# Fitting an antibody Fv to a DUF424 family protein

A lysine near the end of a target helix marks the center of this site, offering a long aliphatic stem, a charged tip and an accessible backbone. The target is a DUF424 family protein from a Candidatus Woesearchaeota archaeon, and the binder is an antibody Fv. None of these binders was made or tested; structures and binding effects alike are predictions.

Target sequence: MNIKIHKTKFSTTVALCDSNLIGKILKDKNPEIKLSERFYKGEDLSEEKVIAILKGANSTNIVGEKSIRIALKAGVIDKENIRKIKGVPFAISIAL

Starting Fv: VH: QVQLVQSGAEVKKPGSSVKVSCKASGGSFELSPIIWVRQAPGQGLEWMGRIVPLYDLINYAQKFQGRVTITADKSTTTAYMELSSLRSEDTAVYYCARQGYDTPNFGFDDWGQGTLVTVSS VL: DIQMTQSPSTLSASVGDRVTITCRASQSNYNNLAWYQQKPGKAPKLLIYKVSNLESGVPSRFSGSGSGTEFTLTISSLQPDDFATYYCQQHFGTRVTFGQGTKLEIK

Here is the predicted structure of the unmutated complex.
Amino acid sequence: MNIKIHKTKFSTTVALCDSNLIGKILKDKNPEIKLSERFYKGEDLSEEKVIAILKGANSTNIVGEKSIRIALKAGVIDKENIRKIKGVPFAISIAL
Amino acid sequence: QVQLVQSGAEVKKPGSSVKVSCKASGGSFELSPIIWVRQAPGQGLEWMGRIVPLYDLINYAQKFQGRVTITADKSTTTAYMELSSLRSEDTAVYYCARQGYDTPNFGFDDWGQGTLVTVSS
Amino acid sequence: DIQMTQSPSTLSASVGDRVTITCRASQSNYNNLAWYQQKPGKAPKLLIYKVSNLESGVPSRFSGSGSGTEFTLTISSLQPDDFATYYCQQHFGTRVTFGQGTKLEIK
Repeated sequence: MNIKIHKTKFSTTVALCDSNLIGKILKDKNPEIKLSERFYKGEDLSEEKVIAILKGANSTNIVGEKSIRIALKAGVIDKENIRKIKGVPFAISIAL
Repeated sequence: QVQLVQSGAEVKKPGSSVKVSCKASGGSFELSPIIWVRQAPGQGLEWMGRIVPLYDLINYAQKFQGRVTITADKSTTTAYMELSSLRSEDTAVYYCARQGYDTPNFGFDDWGQGTLVTVSS
Repeated sequence: DIQMTQSPSTLSASVGDRVTITCRASQSNYNNLAWYQQKPGKAPKLLIYKVSNLESGVPSRFSGSGSGTEFTLTISSLQPDDFATYYCQQHFGTRVTFGQGTKLEIK
């Protein structure tokens, strides 16, 4: 799994993506989603470190089967938050 | 076995700052979220902020945004909470607490002994 | 803002009573609610995490239930050691919210 931390002065966004999906384009009707390296390519970390980072995030952007499974385990998303595009599960959560 | 040991009680004047330390022993310091909670005399628990020492991921309660600074020192396994521009209503016992890192839906199972901060003129 | 409201604020009861304390959240979340016991001069003690799981060493007379926005802590047969203040707590992402507390007193 690939995790990237996007910190600003006021918030932290965490992008978590299955490593094999980075660089792919997920095309659906109107929206085309590019899993760009700029946003998703970070570090390949252990599950325990990924969970710790997710728990510290103000918002999350999570793509892929493995990444979604870990985010569910971390308690930062729920099954109701999971969407799919071209069979790939993803979830976005925002904690205000 | 994990222990959280806080710095001693302090008496402060209005307008000054206080920095409370929380020394952790045992467990994995960088993976364990640490929160700061205060309790004014006769009042309930009030969350101030949270840090995950791995990459210094910090979140503050809205009420304290701009006055509180939370930091962590991995080399000494110590977390700090600094509250500035102190007022008499900041008189409270300040607690640090640790959340389980490997079971993220657990509550805060380890608490420091508390640090009394008294703000008086 | 997210609020956690406990009821009652104060509860008087006798040893052997069954007591319930209710916690209501202003928003639904991922059922990650915890319950704490606090005695005067002491730090809070975790009793229950994720709604209904007992923390290690907590007597089985304590139980938790609920989902969505409404949660309960139940003590099936009140013991002298149980007179304390009880707090519910929930996470909303990285934000932590405590209820205002319920003081359980000897009748």

Binder residues carry VH or VL and are numbered sequentially along each chain; unprefixed residues belong to the target. Each mutant is built from and compared with the reference, the best design so far.

## CDR-H2 and the surrounding loops

Flagging VH D56N, VH L57V and VH N105P: predicted binding is far looser than for the starting reference. There, the VH D56 backbone hydrogen-bonds to K7, VH L57 rests against I53 and G56, and VH N105 has no lasting contact. The mutant cannot be placed reliably, so its contacts offer no explanation.

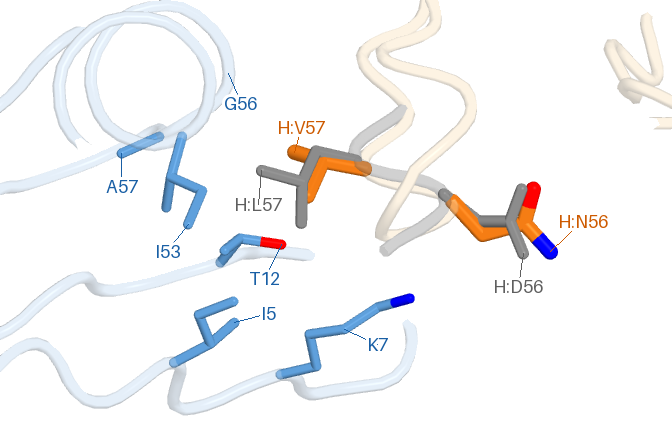
VH L57V and VH D56N overlaid on the earlier pose near K7, I53 and G56, with old side chains gray, new ones orange and target residues blue. These views use one predicted model apiece and draw its polar contacts as dashes; only those that persist from model to model count as bonds in the text.

Pairing VH P33I with VL G93H probably impairs predicted binding. VH P33 lies against K55, the central lysine, while VL G93 only grazes A95. Both edits add bulk, but without a dependable model of the complex, neither can be blamed.

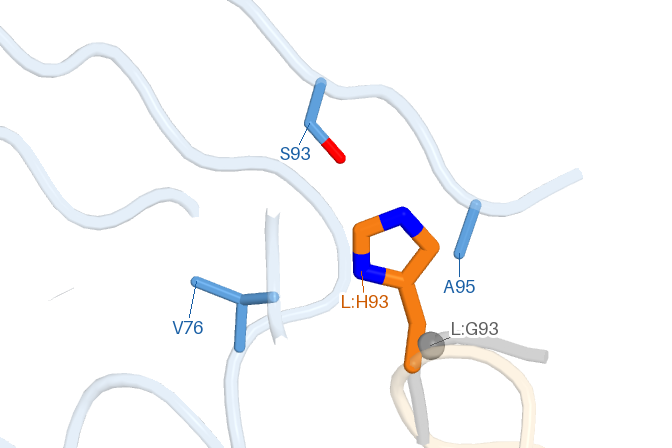
VL G93H beside target V76, S93 and A95.

Note that VH L31Q, VH Y55L and VH N59L together are expected to weaken the complex greatly. In the reference, VH L31 covers E48, K49 and A52. VH Y55 meets I5 and I53 and hydrogen-bonds to E43, while VH N59 bonds to N58 and the G56 backbone. The new pose is uncertain, but leucine side chains cannot supply those hydrogen bonds.

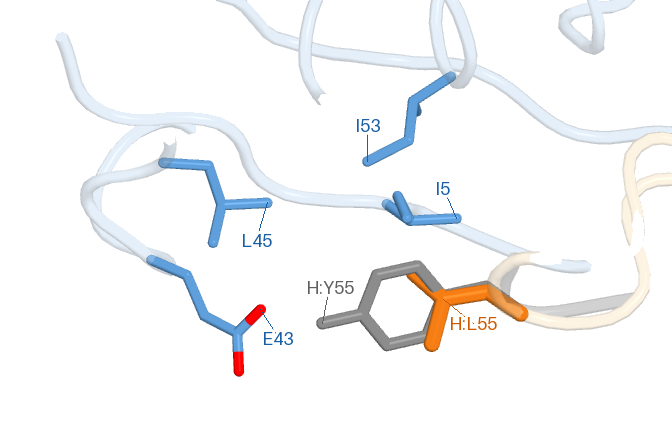
VH Y55L near target I5, E43, L45 and I53.

Modeling suggests that VH L54T, VL Y30H and VL R95N sharply loosen binding, so the starting Fv remains the reference. VH L54 contacts K49 and I53, VL Y30 lies along V76, I77 and D78, and VL R95 hydrogen-bonds to the L96 backbone. No clear pose emerges; reduced nonpolar coverage of the helix is one possible cause.

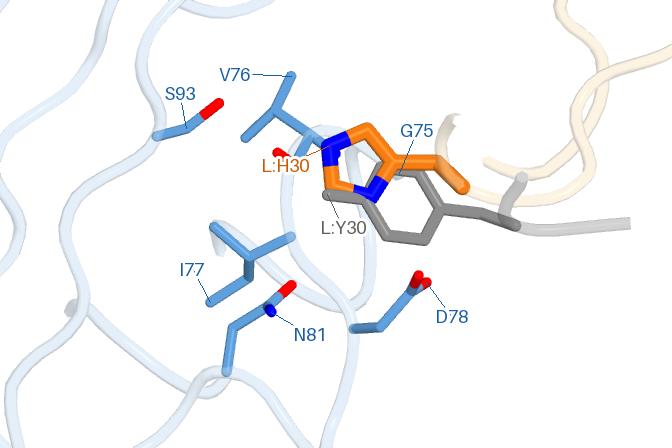
VL Y30H near target V76, I77 and D78.

## The CDR3 loops and the target's K55–N58 stretch

The next mutant carries VH D56V, VL Y30S and VL T94G. The predicted verdict: stabilizing for binding, making it the reference. VH V56 only brushes K7, and VL S30 trades the tyrosine's packing for a light touch on D78. Where VL T94 pressed against G56 and A57, glycine forms a backbone-to-backbone hydrogen bond with A57, and the VL G93 backbone gains a bond to N58. Removing the side chain may let CDR-L3 approach more closely, though that edit is not isolated.

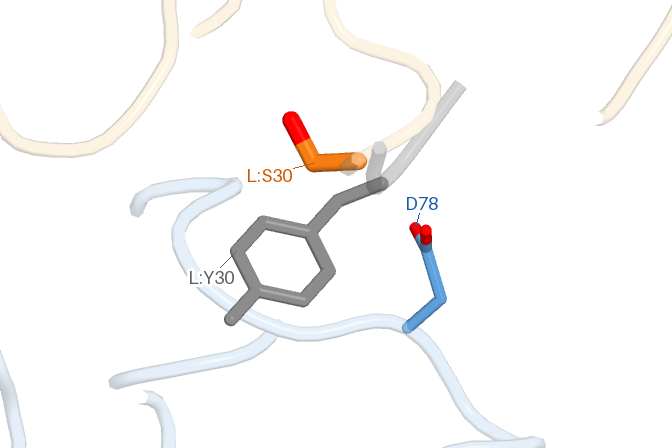
VL Y30S beside target D78, with the old binder overlaid on the new pose.

The mutant with VH L54E and VH N105L is predicted to bind far less tightly than the reference and has no reliable pose. VH N105 only skims K55, whereas VH L54 sits against K49 and I53. Glutamate might seem a partner for K49, but burying its charge beside I53 could be costly.

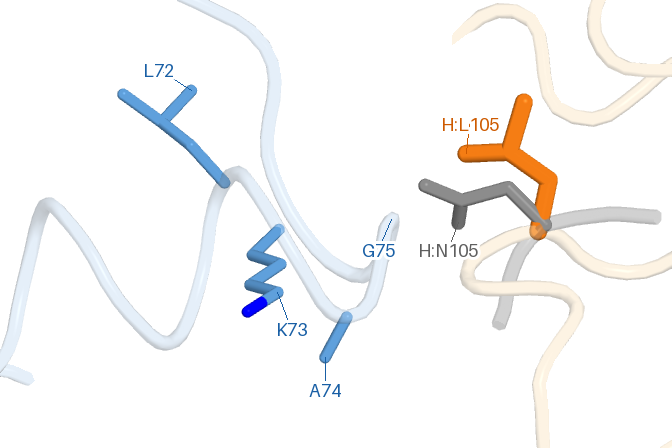
VH N105L near target L72, K73, A74 and G75.

Flagging VH N59D with VL G93H: probably tighter than the reference in the model, so both carry forward. VH D59 keeps the hydrogen bond to N58. VL H93 retains its backbone bond to N58, adds hydrogen bonds to S93 and the N58 backbone, and nestles against N58, S93 and A95. A polar ring plausibly suits this partly polar patch. Meanwhile, VH R50 shifts its bond from the K55 backbone to that of G56, and VL F92 leaves A95. The same histidine fared poorly earlier, so context appears to matter, perhaps through the neighboring VL G94.

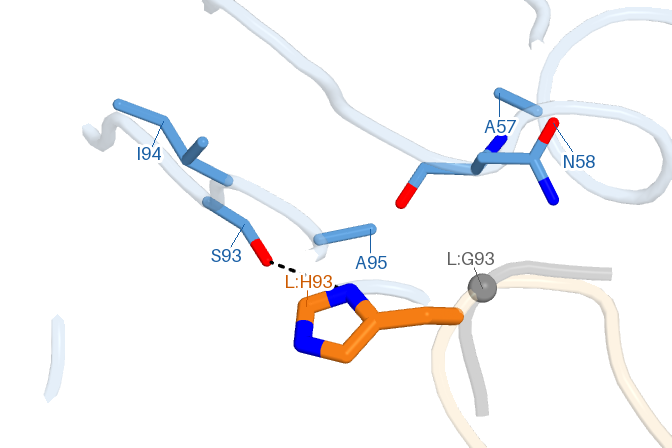
VL G93H among target N58, S93 and A95.

Combining VH P33I, VH D59N and VL V96T probably improves predicted binding, and this mutant becomes the reference. VH I33 lies against K55 as proline did, and the restored VH N59 bonds to the F10 backbone as well as N58. VL position 96 makes no steady contact before or after. Elsewhere, VH Q99 gains a hydrogen bond to K55 and VH Y101 settles onto I51 and A52, while VH G100 loses its bond to K55, and VH F106 and VL N32 leave G75. The benefit may come from this broader resettling.

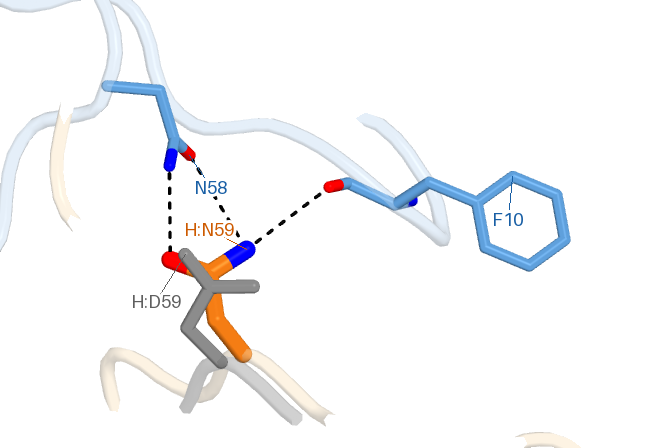
VH D59N beside target F10 and N58.

## The helix face and the light-chain edge

Note that VH L31P, VH N105L and VL G94S are expected to weaken the complex severely. In the reference, VH L31 covers the helix, the VH N105 backbone bonds to K55, and VL G94 grazes A57 and N58. Proline could distort CDR-H1 and serine could crowd CDR-L3, but the pose is too uncertain to tell.

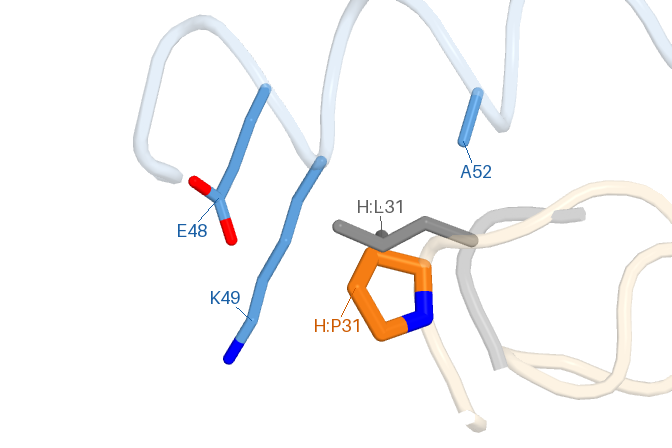
VH L31P near target E48, K49 and A52.

Modeling suggests that VH L31W with VH N59Y greatly loosens binding relative to the reference. Large rings replace both the leucine on the helix and the compact amide linking F10 and N58. They may not fit, although no trustworthy pose shows a clash.

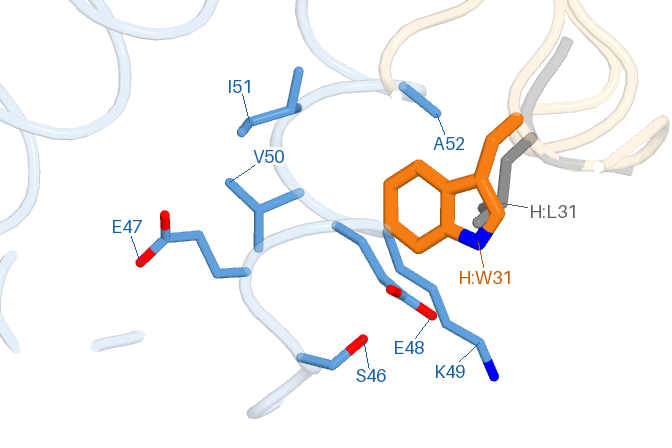
VH L31W overlaid on the earlier pose near target E48, K49 and A52.

For VH Y101R, VH T103K and VL H93V, the computed verdict is strongly destabilizing. VH R101 abandons the tyrosine's packing against E48, I51 and A52, while VH K103 preserves the backbone bond to K55. VL V93 still contacts N58 and A95, but its side chain cannot hydrogen-bond to the N58 backbone. Losing either ring could contribute.

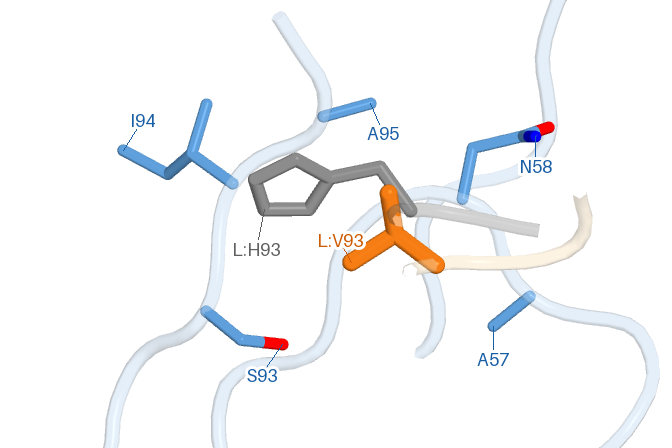
VL H93V among target N58, S93 and A95.

The mutant carrying VH L31F, VH R50E and VL G94V is predicted to bind much less tightly than the reference. Its placement is unresolved, but glutamate cannot donate the hydrogen bond that VH R50 gives the G56 backbone. The other edits add bulk against the helix and beside A57 and N58.

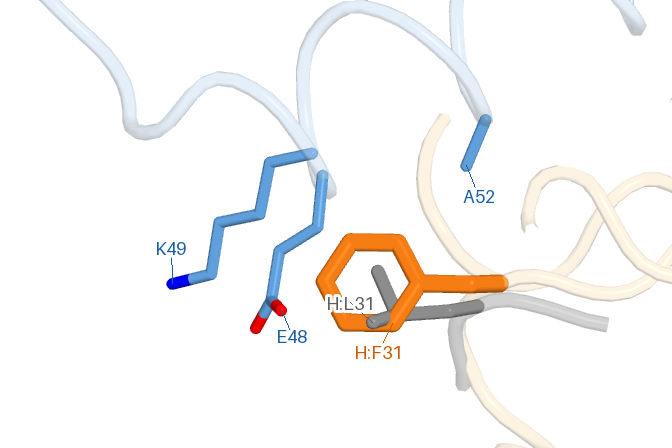
VH L31F overlaid on the earlier pose beside target E48, K49 and A52.

Flagging VL H93G with VL G94T: predicted to be far looser than the reference, with no settled pose. These reversions remove the ring that lies on S93 and A95 and return a branched side chain beside A57. The result supports the value of the histidine–glycine pair without separating its members.

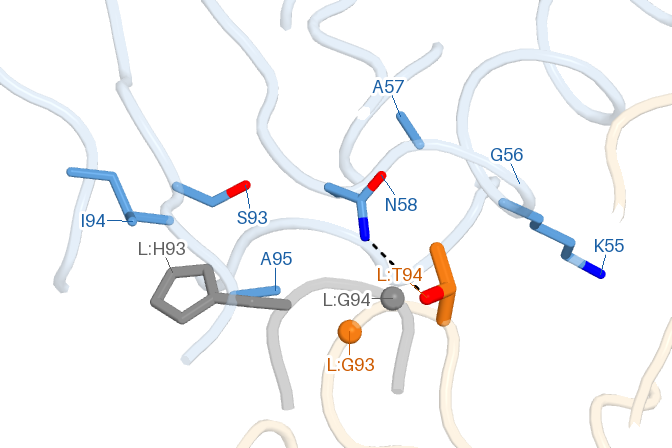
VL H93G and VL G94T near target A57, N58, S93 and A95.

Combining VH L31I, VH F106W and VL K50Y probably impairs predicted binding, and by a wide margin. VH I31 keeps leucine's partners. VH W106 stays on K55 and exchanges V76 packing for a hydrogen bond to the G75 backbone. VL Y50 replaces a salt bridge to D78 with a hydrogen bond. The lost charge pairing may matter, as may the contacts lost elsewhere with F10, L45 and A52.

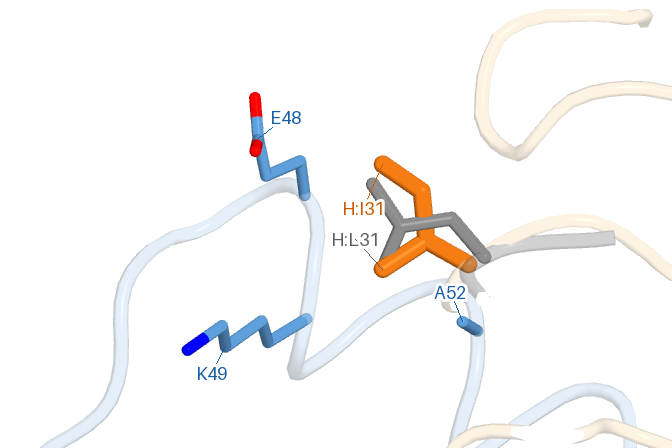
VH L31I against target E48, K49 and A52.

## The I5–I53 patch and its neighbors

Note that VH L57I, VH N105S and VL H93G are expected to weaken the complex. VH I57 keeps I53 and G56 while swapping K7 for T12, and VH S105 retains the backbone bond to K55. VL G93 keeps only its backbone bond to N58, though VL G94 regains its bond with A57. The decline is milder than when VL H93G accompanied VL G94T, consistent with a preference for glycine at VL position 94.

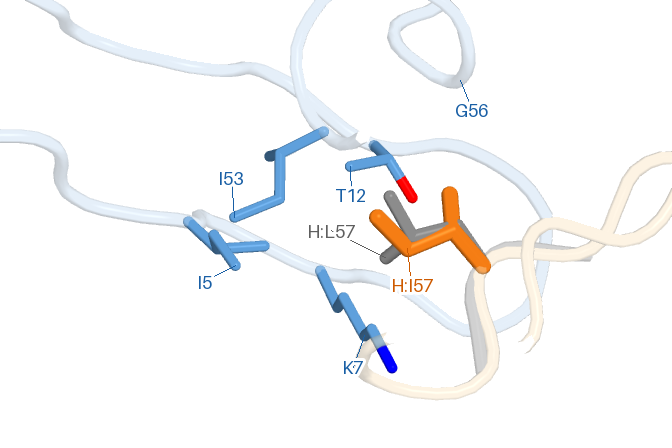
VH L57I near target K7, T12, I53 and G56.

The modeled complex suggests that VH Y55T with VH Y101F loosens binding drastically. VH T55 retains I5 packing and the backbone bond to K7, but no longer reaches L45, I53 or E43. VH F101 keeps E48 and A52 but loses I51. Threonine seems too short to span the nonpolar patch and reach the acid beyond, although both edits may contribute.

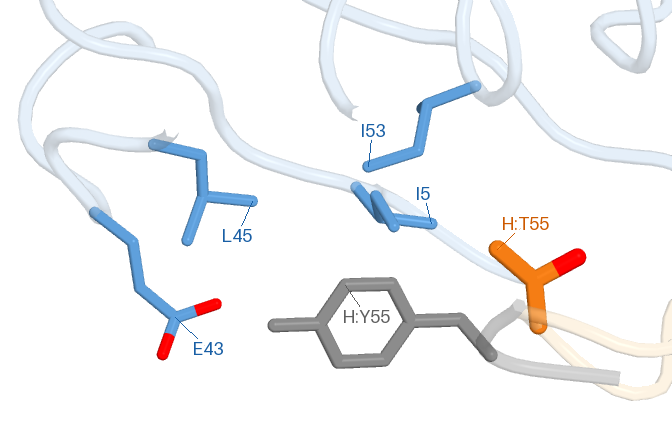
VH Y55T among target I5, E43, L45 and I53.

For VH N59R, VH P104D and VL G94Y, the predicted verdict is heavily destabilizing. VH R59 loses the hydrogen bonds to F10 and N58, and VH Q65 also leaves F10. VH D104, like the proline before it, hardly meets the target. VL Y94 gains packing against A57, N58, V76 and A95, a reminder that added contact need not improve a design.

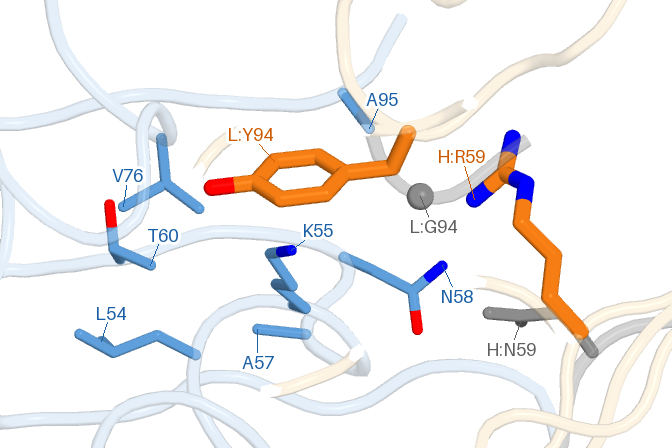
VL G94Y and VH N59R near target A57, N58, V76 and A95.

The mutant with VH E30F, VH Y55L and VH Y101Q is expected to bind far less tightly than the reference. VH E30 only brushes K49, but the tyrosines cover the I5–I53 patch and the helix face. Their removal is a plausible cause, though no dependable pose confirms it.

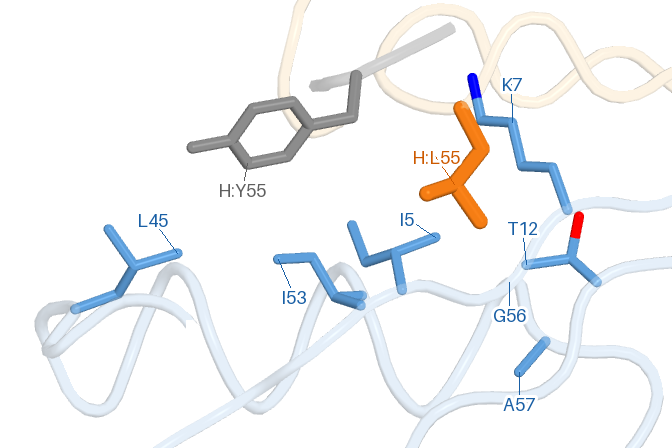
VH Y55L near target I5, L45 and I53.

## The whole interface

The best design overall is the reference established by VH P33I, VH D59N and VL V96T. It differs from the start by VH P33I, VH D56V, VL Y30S, VL G93H, VL T94G and VL V96T. Its interface is modeled with confidence, and its predicted binding is far better than that of the starting Fv.

Final Fv: VH: QVQLVQSGAEVKKPGSSVKVSCKASGGSFELSIIIWVRQAPGQGLEWMGRIVPLYVLINYAQKFQGRVTITADKSTTTAYMELSSLRSEDTAVYYCARQGYDTPNFGFDDWGQGTLVTVSS VL: DIQMTQSPSTLSASVGDRVTITCRASQSNSNNLAWYQQKPGKAPKLLIYKVSNLESGVPSRFSGSGSGTEFTLTISSLQPDDFATYYCQQHFHGRTTFGQGTKLEIK

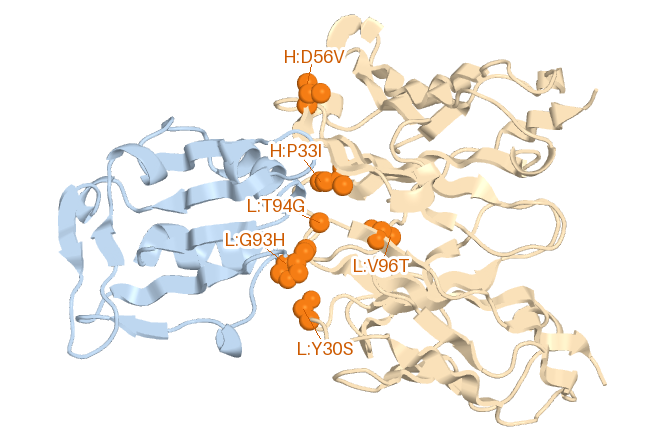
The final complex, with the target pale blue, the binder pale orange and side chains that differ from the start as orange spheres.

The predictions favor nonpolar coverage of the target helix by VH L31, VH V52, VH L54 and VH L57, together with the ring of VH Y101. Tyrosine suits VH position 55, where it spans I5, L45 and I53 and hydrogen-bonds to E43. Target K55 is enclosed by packing from VH I33 and VH F106 and by hydrogen bonds from VH Q99 and the CDR-H3 backbone.

Around N58, the models prefer a compact hydrogen-bonding residue at VH position 59, either asparagine or aspartate, and the polar ring of VL H93 beside the minimal VL G94. They also retain basic side chains at VH R50, for the G56 backbone, and VL K50, for D78.

Because the edits come in groups, these preferences remain inferences. On balance, the predictions argue against replacing VH L31, making VH L54 polar, shrinking the interface tyrosines, enlarging VH N59 or adding a side chain at VL G94.